The target is an opacity protein-like surface antigen from Sphaerotilaceae, possibly a single domain of it: MQHQSRASSASRKSRADIRLIAAALLGLTALTSTEASAQVALSQPYVTAGYASFEGFSGGLYLGGGAKLGTLSSLFKLNVPGDLSVEGRYASASDSSYGLDLKATSFEGVAVANYPISPVFSAIAYAGLGMLKSDVSFSFGGITSKGSASTTELIGGVGVQYEVIPRLKVEARLGLLGYGSTTTVGAQYRF

The starting design is a 64-residue minibinder: MHRKYFEDFIQNLKKAAKELKAIIKKLESSDNPDDEENKKYLKKAKKMYKFLMKFLKKMEKRLQ

Predicted structure:
């Protein structure tokens, strides 16, 4: 029923891709800018990067970014120090050998609560949604085989951060909920 | 929920292993066994299969 309609949809994809890319860029700009809203003032944007562990894989990398949403005291009417941020993360791990490709990829959106223990040391807790996808593929002698599995889950966990110098923190996180049993170690740079 | 995800991934690994083993059997039954290119391909396929089975065993152990 159909294979020609797929060829038509492939030619249409460039317009949809451009609109999606533009919306993502505008959304990221709004999320990382203090001009986004006076009522919801995203401030102190940051980037993160480091190592991520994935089940069965030898190692992986993550990249992420976020911004401060507000202080815990003002958002929750609590008499406690600390901040709440929104953060997105992309992580990937692959093990490839002899044309066999094993890959895990995740996309995560979380709220991150930061509680200062000292001027340079903080505990964090995070919760949100994550998508995890794994792929197995090989190509050998003109033969290609592929398989994919994915899940979208509530995720969450805890961690610690240490401010090495102004604007630069190292952090470690332990996932506790969903596929978030992974461990990450990395750095955060705050603009 | 993530247990089904891991079971699906393991099934994908098993499928890939079966397909690769079939390729190895084809290469082993080739009419041109002295071809150095075929010998390289067979050796590569066997190494790929060994790596995949090692990874599969690791994943199955984690599911237990």
């Amino acid at each position: 029923m159909q294979h020609q309609s797929r060829a038509s949809s492939a030619s249409r994809k460039s317009r949809a891709d451009i609109r999606l890319i533009a919306a993502a860029l505008l959304g990221l700009t709004a999320l990382t800018s203090t001009e986004a809203s006076a009522q919801v003032a995203l401030s102190q944007p940051y980037v993160t990067a480091g190592y991520a562990s994935f089940e069965g894989f030898s190692g992986g990398l993550y990249l992420g970014g976020g911004a401060k949403l507000g202080t815990l005291s003002s958002l929750f009417k609590l008499n406690v120090p600390g901040d709440l941020s929104v953060e997105g993360r992309y992580a990937s791990a692959s093990d490839s050998s002899y044309g066999l490709d094993l890959k895990a990829t995740s996309f995560e959106g979380v709220a991150v609560a930061n509680y200062p223990i000292s001027p340079v040391f903080s505990a964090i807790a995070y919760a949100g949604l994550g998508m995890l996808k794994s792929d197995v593929s090989f190509s050998f002698g003109g033969i290609t085989s592929k398989g994919s599995a994915s899940t979208t889950e509530l995720i969450g966990g805890v961690g610690v951060q240490y401010e090495v110098i102004p604007r630069l923190k190292v952090e470690a996180r332990l996932g506790l909920l969903g596929y978030g049993s992974t461990t990450t170690v990395g750095a955060q740079y705050r603009f | 929920m993530h247990r089904k995800y891991f079971e699906d991934f393991i099934q994908n690994l098993k499928k890939a292993a079966k397909e690769l083993k079939a390729i190895i059997k084809k290469l082993e039954s080739s009419d041109n066994p002295d071809d150095e290119e075929n010998k390289k391909y067979l050796k590569k396929a066997k190494k790929m299969y060994k790596f995949l089975m090692k990874f599969l065993k690791k994943m199955e152990k984690r599911l237990q």

The site spans several target strands and loops. Binder helix 1 lies mainly along the strands running from Leu132 to Glu153, while helix 2 covers target residues Glu55 to Phe57, Asp95 to Leu102, and Phe140. All structures and outcomes here come from a prediction model, with nothing measured in a lab. Each trial makes one substitution in the best design so far, called the reference.

## Trial 1: F51N

Problem: Binder Phe51, in helix 2, rests against target Asp95, Ser97, Leu100 and Leu102. What does asparagine do here?

Solution: The variant is predicted to bind more weakly, and the reference stands. The model cannot place it reliably, so its contacts are unknown. A short amide may cover too little of this patch.

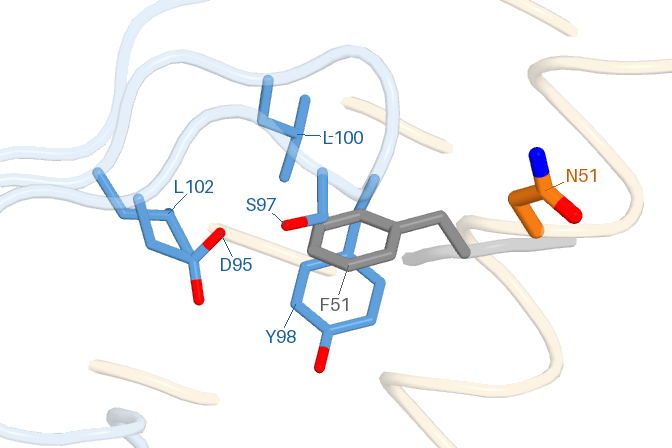
F51N, with the old side chain in gray, the new one in orange, and target residues including Asp95, Ser97 and Leu100 in blue. Only one of the repeated predictions is pictured each time, with dashes for its possible hydrogen bonds; the discussion ignores those that don't recur across predictions.

## Trial 2: F9W

Problem: In helix 1, binder Phe9 touches target Phe57 and Ser134. How does the larger tryptophan fare?

Solution: It ranks higher and becomes the reference. Trp9 leaves Phe57, keeps Ser134 and adds target Leu102, Asp135, Val136 and Ala149. Binder Ala16 also gains target Val136, although some packing is lost elsewhere. The double ring probably covers the strands more fully.

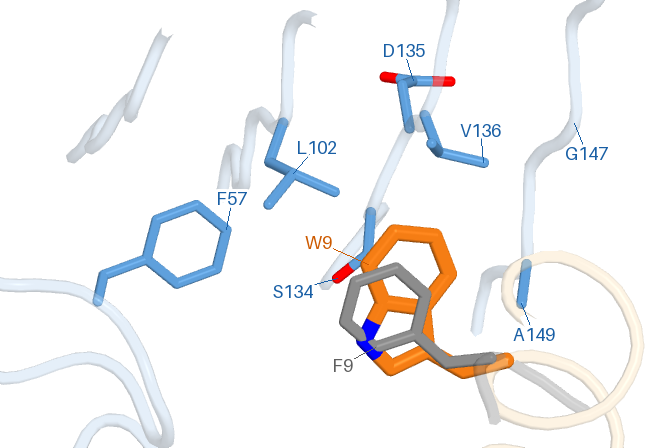
F9W among target Phe57, Leu102, Ser134, Val136 and Ala149.

## Trial 3: I23V

Problem: Binder Ile23, in helix 1, meets target Phe138, Phe140 and Ile143. Does trimming it to valine matter?

Solution: The substitution is predicted to be tolerated, with no gain, so Ile23 stays. Val23 loses Phe138 but holds the other two, which seems sufficient for this hydrophobic cluster.

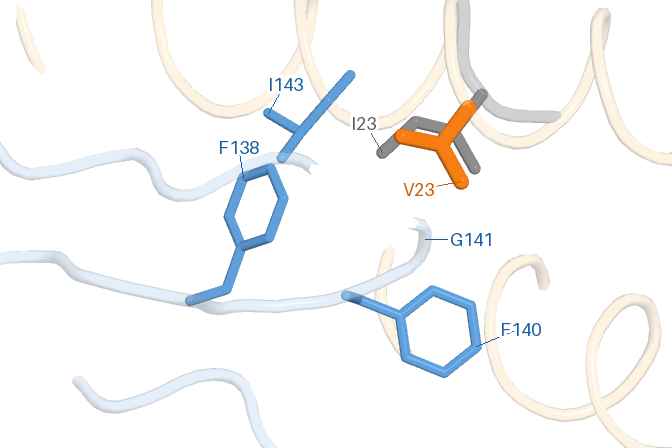
I23V beside target Phe138, Phe140 and Ile143.

## Trial 4: A16V

Problem: Binder Ala16, midway along helix 1, touches target Val136 and Phe138. What follows from enlarging it to valine?

Solution: This design is predicted to bind more tightly and is carried forward. Val16 keeps both contacts and reaches target Ser145 and Lys146, while binder Lys15 gains a hydrogen bond to the Lys146 backbone. The branched side chain likely fills space that alanine leaves open.

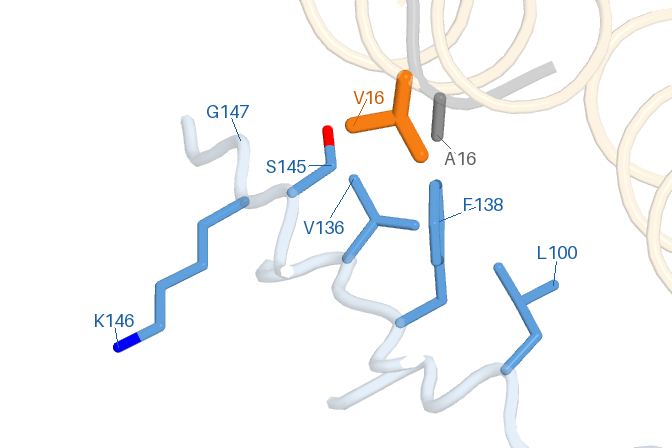
A16V with target Val136, Phe138, Ser145 and Lys146.

## Trial 5: P33A

Problem: Binder Pro33 sits in the loop between the helices and makes no lasting target contact. What is the effect of alanine?

Solution: The ranking hardly moves, and proline is kept. Ala33 does not engage the target either, and small contact shifts elsewhere appear unimportant.

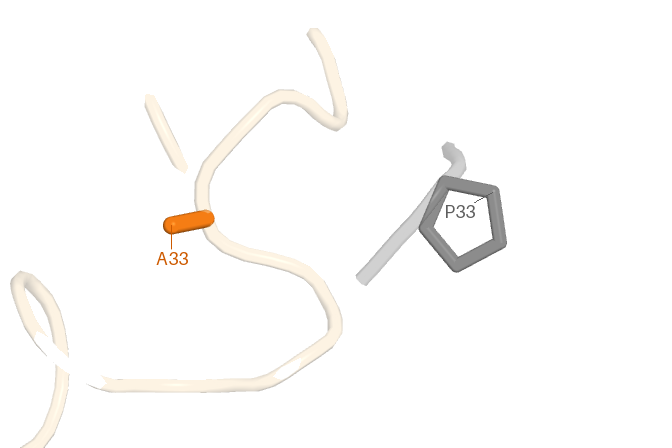
P33A, with the old binder overlaid on the new pose and no target residue near enough to draw.

## Trial 6: E19N

Problem: Binder Glu19, in helix 1, touches and hydrogen-bonds to target Ser145. How does the shorter, neutral asparagine compare?

Solution: The two rank about equally, leaving the reference unchanged. Asn19 preserves the hydrogen bond and also touches target Phe138. A serine hydroxyl can pair with either an amide or a carboxylate, so the charge seems dispensable.

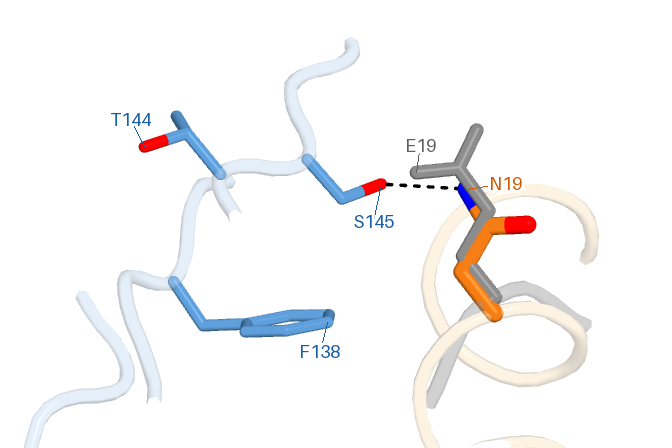
E19N near target Phe138, Thr144 and Ser145.

## Trial 7: Y5N

Problem: Early in helix 1, binder Tyr5 lies over target Leu132, Ala149, Ser150 and Thr151 and hydrogen-bonds to Ser134. What happens with asparagine?

Solution: By the model, the variant is far less likely to bind, and it is dropped. No trustworthy arrangement of the complex emerges. Loss of the ring, the hydrogen bond or both could be responsible.

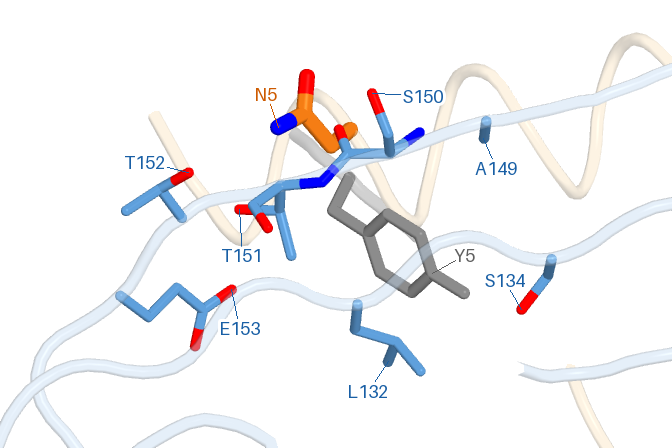
Y5N overlaid on the earlier pose, with target Leu132, Ser134, Ala149 and Thr151.

## Trial 8: Y5F

Problem: Phenylalanine keeps the ring of binder Tyr5 without the hydroxyl that bonds to target Ser134. Where does it rank?

Solution: It comes out about level, and Tyr5 remains. Phe5 loses the hydrogen bond but still covers target Leu132, Ala149, Ser150 and Thr151. Taken with Y5N, this suggests that ring packing is the main contribution.

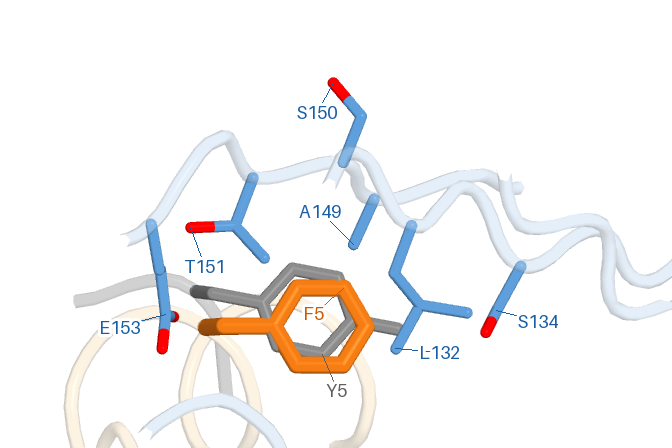
Y5F against target Leu132, Ser134, Ala149, Ser150 and Thr151.

## Trial 9: L52A

Problem: Binder Leu52, in helix 2, contacts target Leu100. How does the design respond to alanine?

Solution: The substitution is predicted to be severely damaging and is discarded. Ala52 only grazes Leu100. Helix 1 contacts change too: binder Trp9 loses target Ser148, and binder Val16 loses target Ser145 and Lys146. Leucine may therefore help seat both helices.

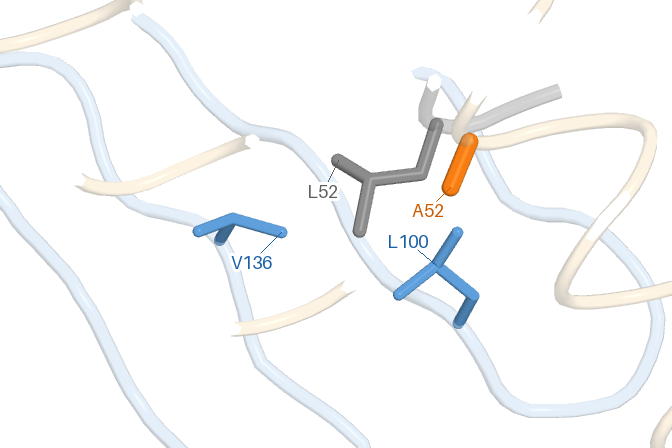
L52A facing target Leu100 and Val136.

## Trial 10: F51H

Problem: In the current reference, binder Phe51 touches target Ser97, Leu100 and Leu102. What does histidine do here?

Solution: The calculation favors it, making this the new reference. His51 gives up both leucines, keeps Ser97, adds target Tyr98 and hydrogen-bonds to target Asp95. A polar ring plausibly suits this partly polar patch, offering a bond that phenylalanine cannot make and more reach and surface than asparagine.

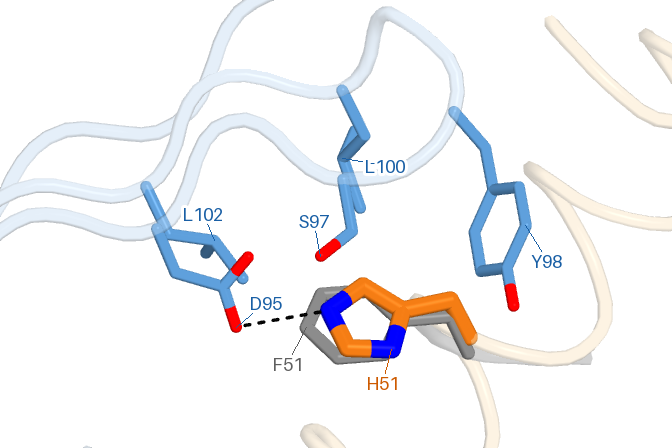
F51H among target Asp95, Ser97, Tyr98, Leu100 and Leu102.

## Trial 11: M48F

Problem: Binder Met48, in helix 2, lies among target Tyr98, Gly99, Leu100 and Phe138. How does phenylalanine fare?

Solution: It ranks far lower, so Met48 is retained. The model finds no dependable pose from which to read contacts. Possibly a rigid ring cannot fit where flexible methionine threads between loop and strand.

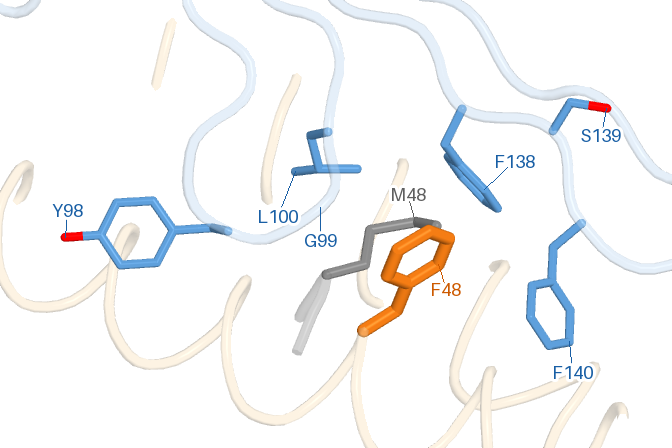
M48F with target Tyr98, Gly99, Leu100, Phe138 and Phe140.

## Trial 12: N12V

Problem: Binder Asn12, in helix 1, touches target Gly147 and hydrogen-bonds to the backbone of Ser148. What changes with valine?

Solution: Predicted binding is much the same, and Asn12 stays. Val12 cannot form that bond but sits against both residues, so packing may compensate.

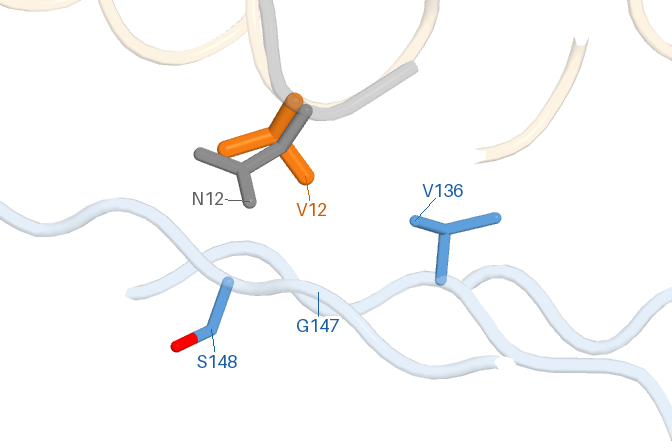
N12V beside target Val136, Gly147 and Ser148.

## Trial 13: K44H

Problem: Binder Lys44, in helix 2, leans on target Phe140. Does histidine shift the ranking?

Solution: The calculation shows no clear preference, so the reference holds. His44 keeps Phe140, touches target Tyr98 and hydrogen-bonds to its backbone. The contacts do not explain why these additions bring no gain.

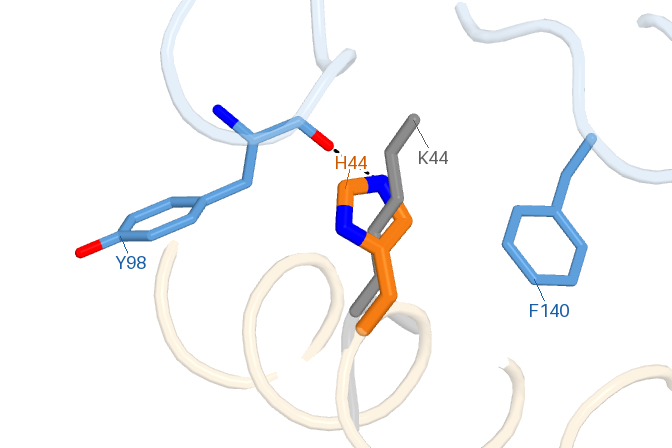
K44H near target Tyr98 and Phe140.

## Trial 14: K47A

Problem: Binder Lys47, in helix 2, lies against target Tyr98. What comes of shortening it to alanine?

Solution: Alanine is predicted to be tolerated, without benefit, and is not adopted. Ala47 still touches Tyr98, suggesting that lysine's length and charge add little.

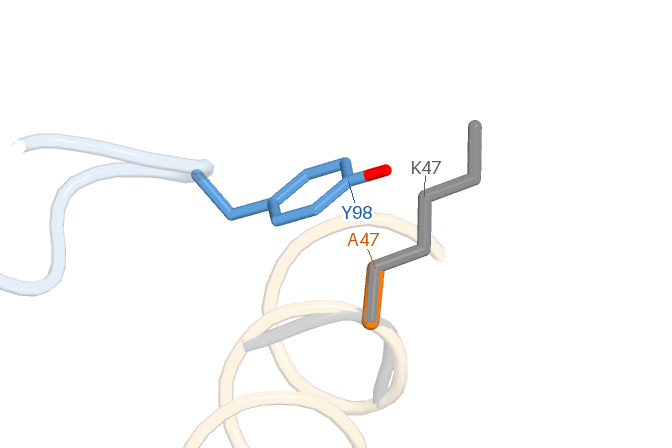
K47A beside target Tyr98, with the old binder overlaid on the new pose.

## Trial 15: L52M

Problem: Binder Leu52 still contacts target Leu100. How does methionine, similar in size but unbranched, compare?

Solution: It is disfavored by the calculation, and leucine stays. Met52 keeps the Leu100 contact. Binder Met59 loses target Glu55, while binder Lys58 gains a hydrogen bond to the backbone of target Gly56. This exchange does not clearly explain the result, but together with L52A the outcome suggests that both leucine's bulk and its shape matter.

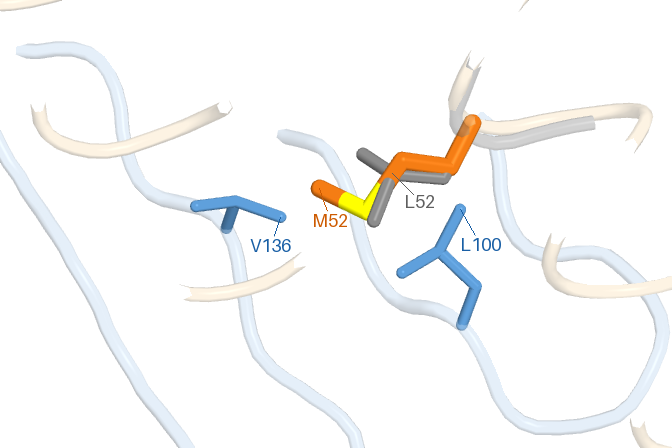
L52M facing target Leu100 and Val136.

## Trial 16: K44R

Problem: Binder Lys44 rests on target Phe140. What does arginine, also positively charged, do in its place?

Solution: By the model, binding is about as likely as before, and the reference is unchanged. Arg44 touches the same Phe140, a contact that lysine, histidine and arginine all seem able to supply.

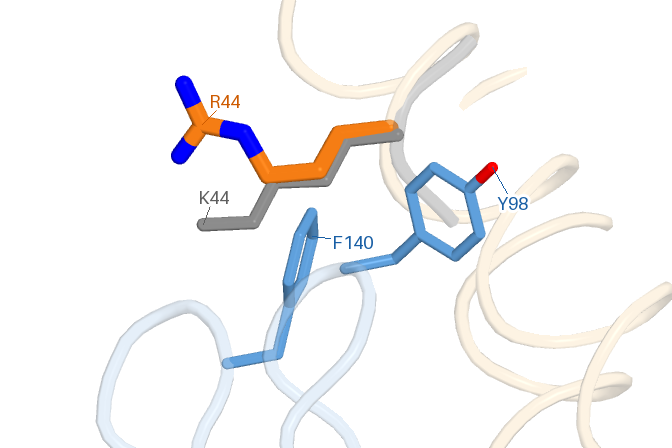
K44R with target Tyr98 and Phe140.

## What the target wants

The best design carries F9W/A16V/F51H and ranks far higher than the start, with a confidently predicted interface: MHRKYFEDWIQNLKKVAKELKAIIKKLESSDNPDDEENKKYLKKAKKMYKHLMKFLKKMEKRLQ

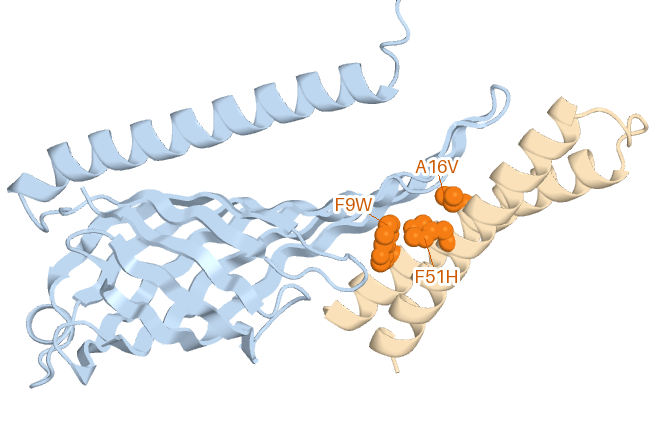
The final complex, with the target in pale blue, the binder in pale orange and the side chains changed by F9W/A16V/F51H as orange spheres.

On binder helix 1, the predictions favor broad coverage of the target's strands. That means tyrosine or phenylalanine at position 5 over target Leu132 and Ala149 to Thr151, tryptophan at 9 across target Ser134 to Val136, and valine at 16 against target Val136 and Phe138.

On helix 2, they favor particular shapes: flexible methionine at 48 between target Tyr98 and Phe138, leucine at 52 against target Leu100, and histidine at 51, where it can hydrogen-bond to target Asp95.

Binder positions 12, 19, 23, 33, 44 and 47 accept the substitutions tried without predicted gain, even when a hydrogen bond is added. The predictions argue against replacing the rings at 5 or 51 with asparagine, putting phenylalanine at 48, or exchanging Leu52 for alanine or methionine.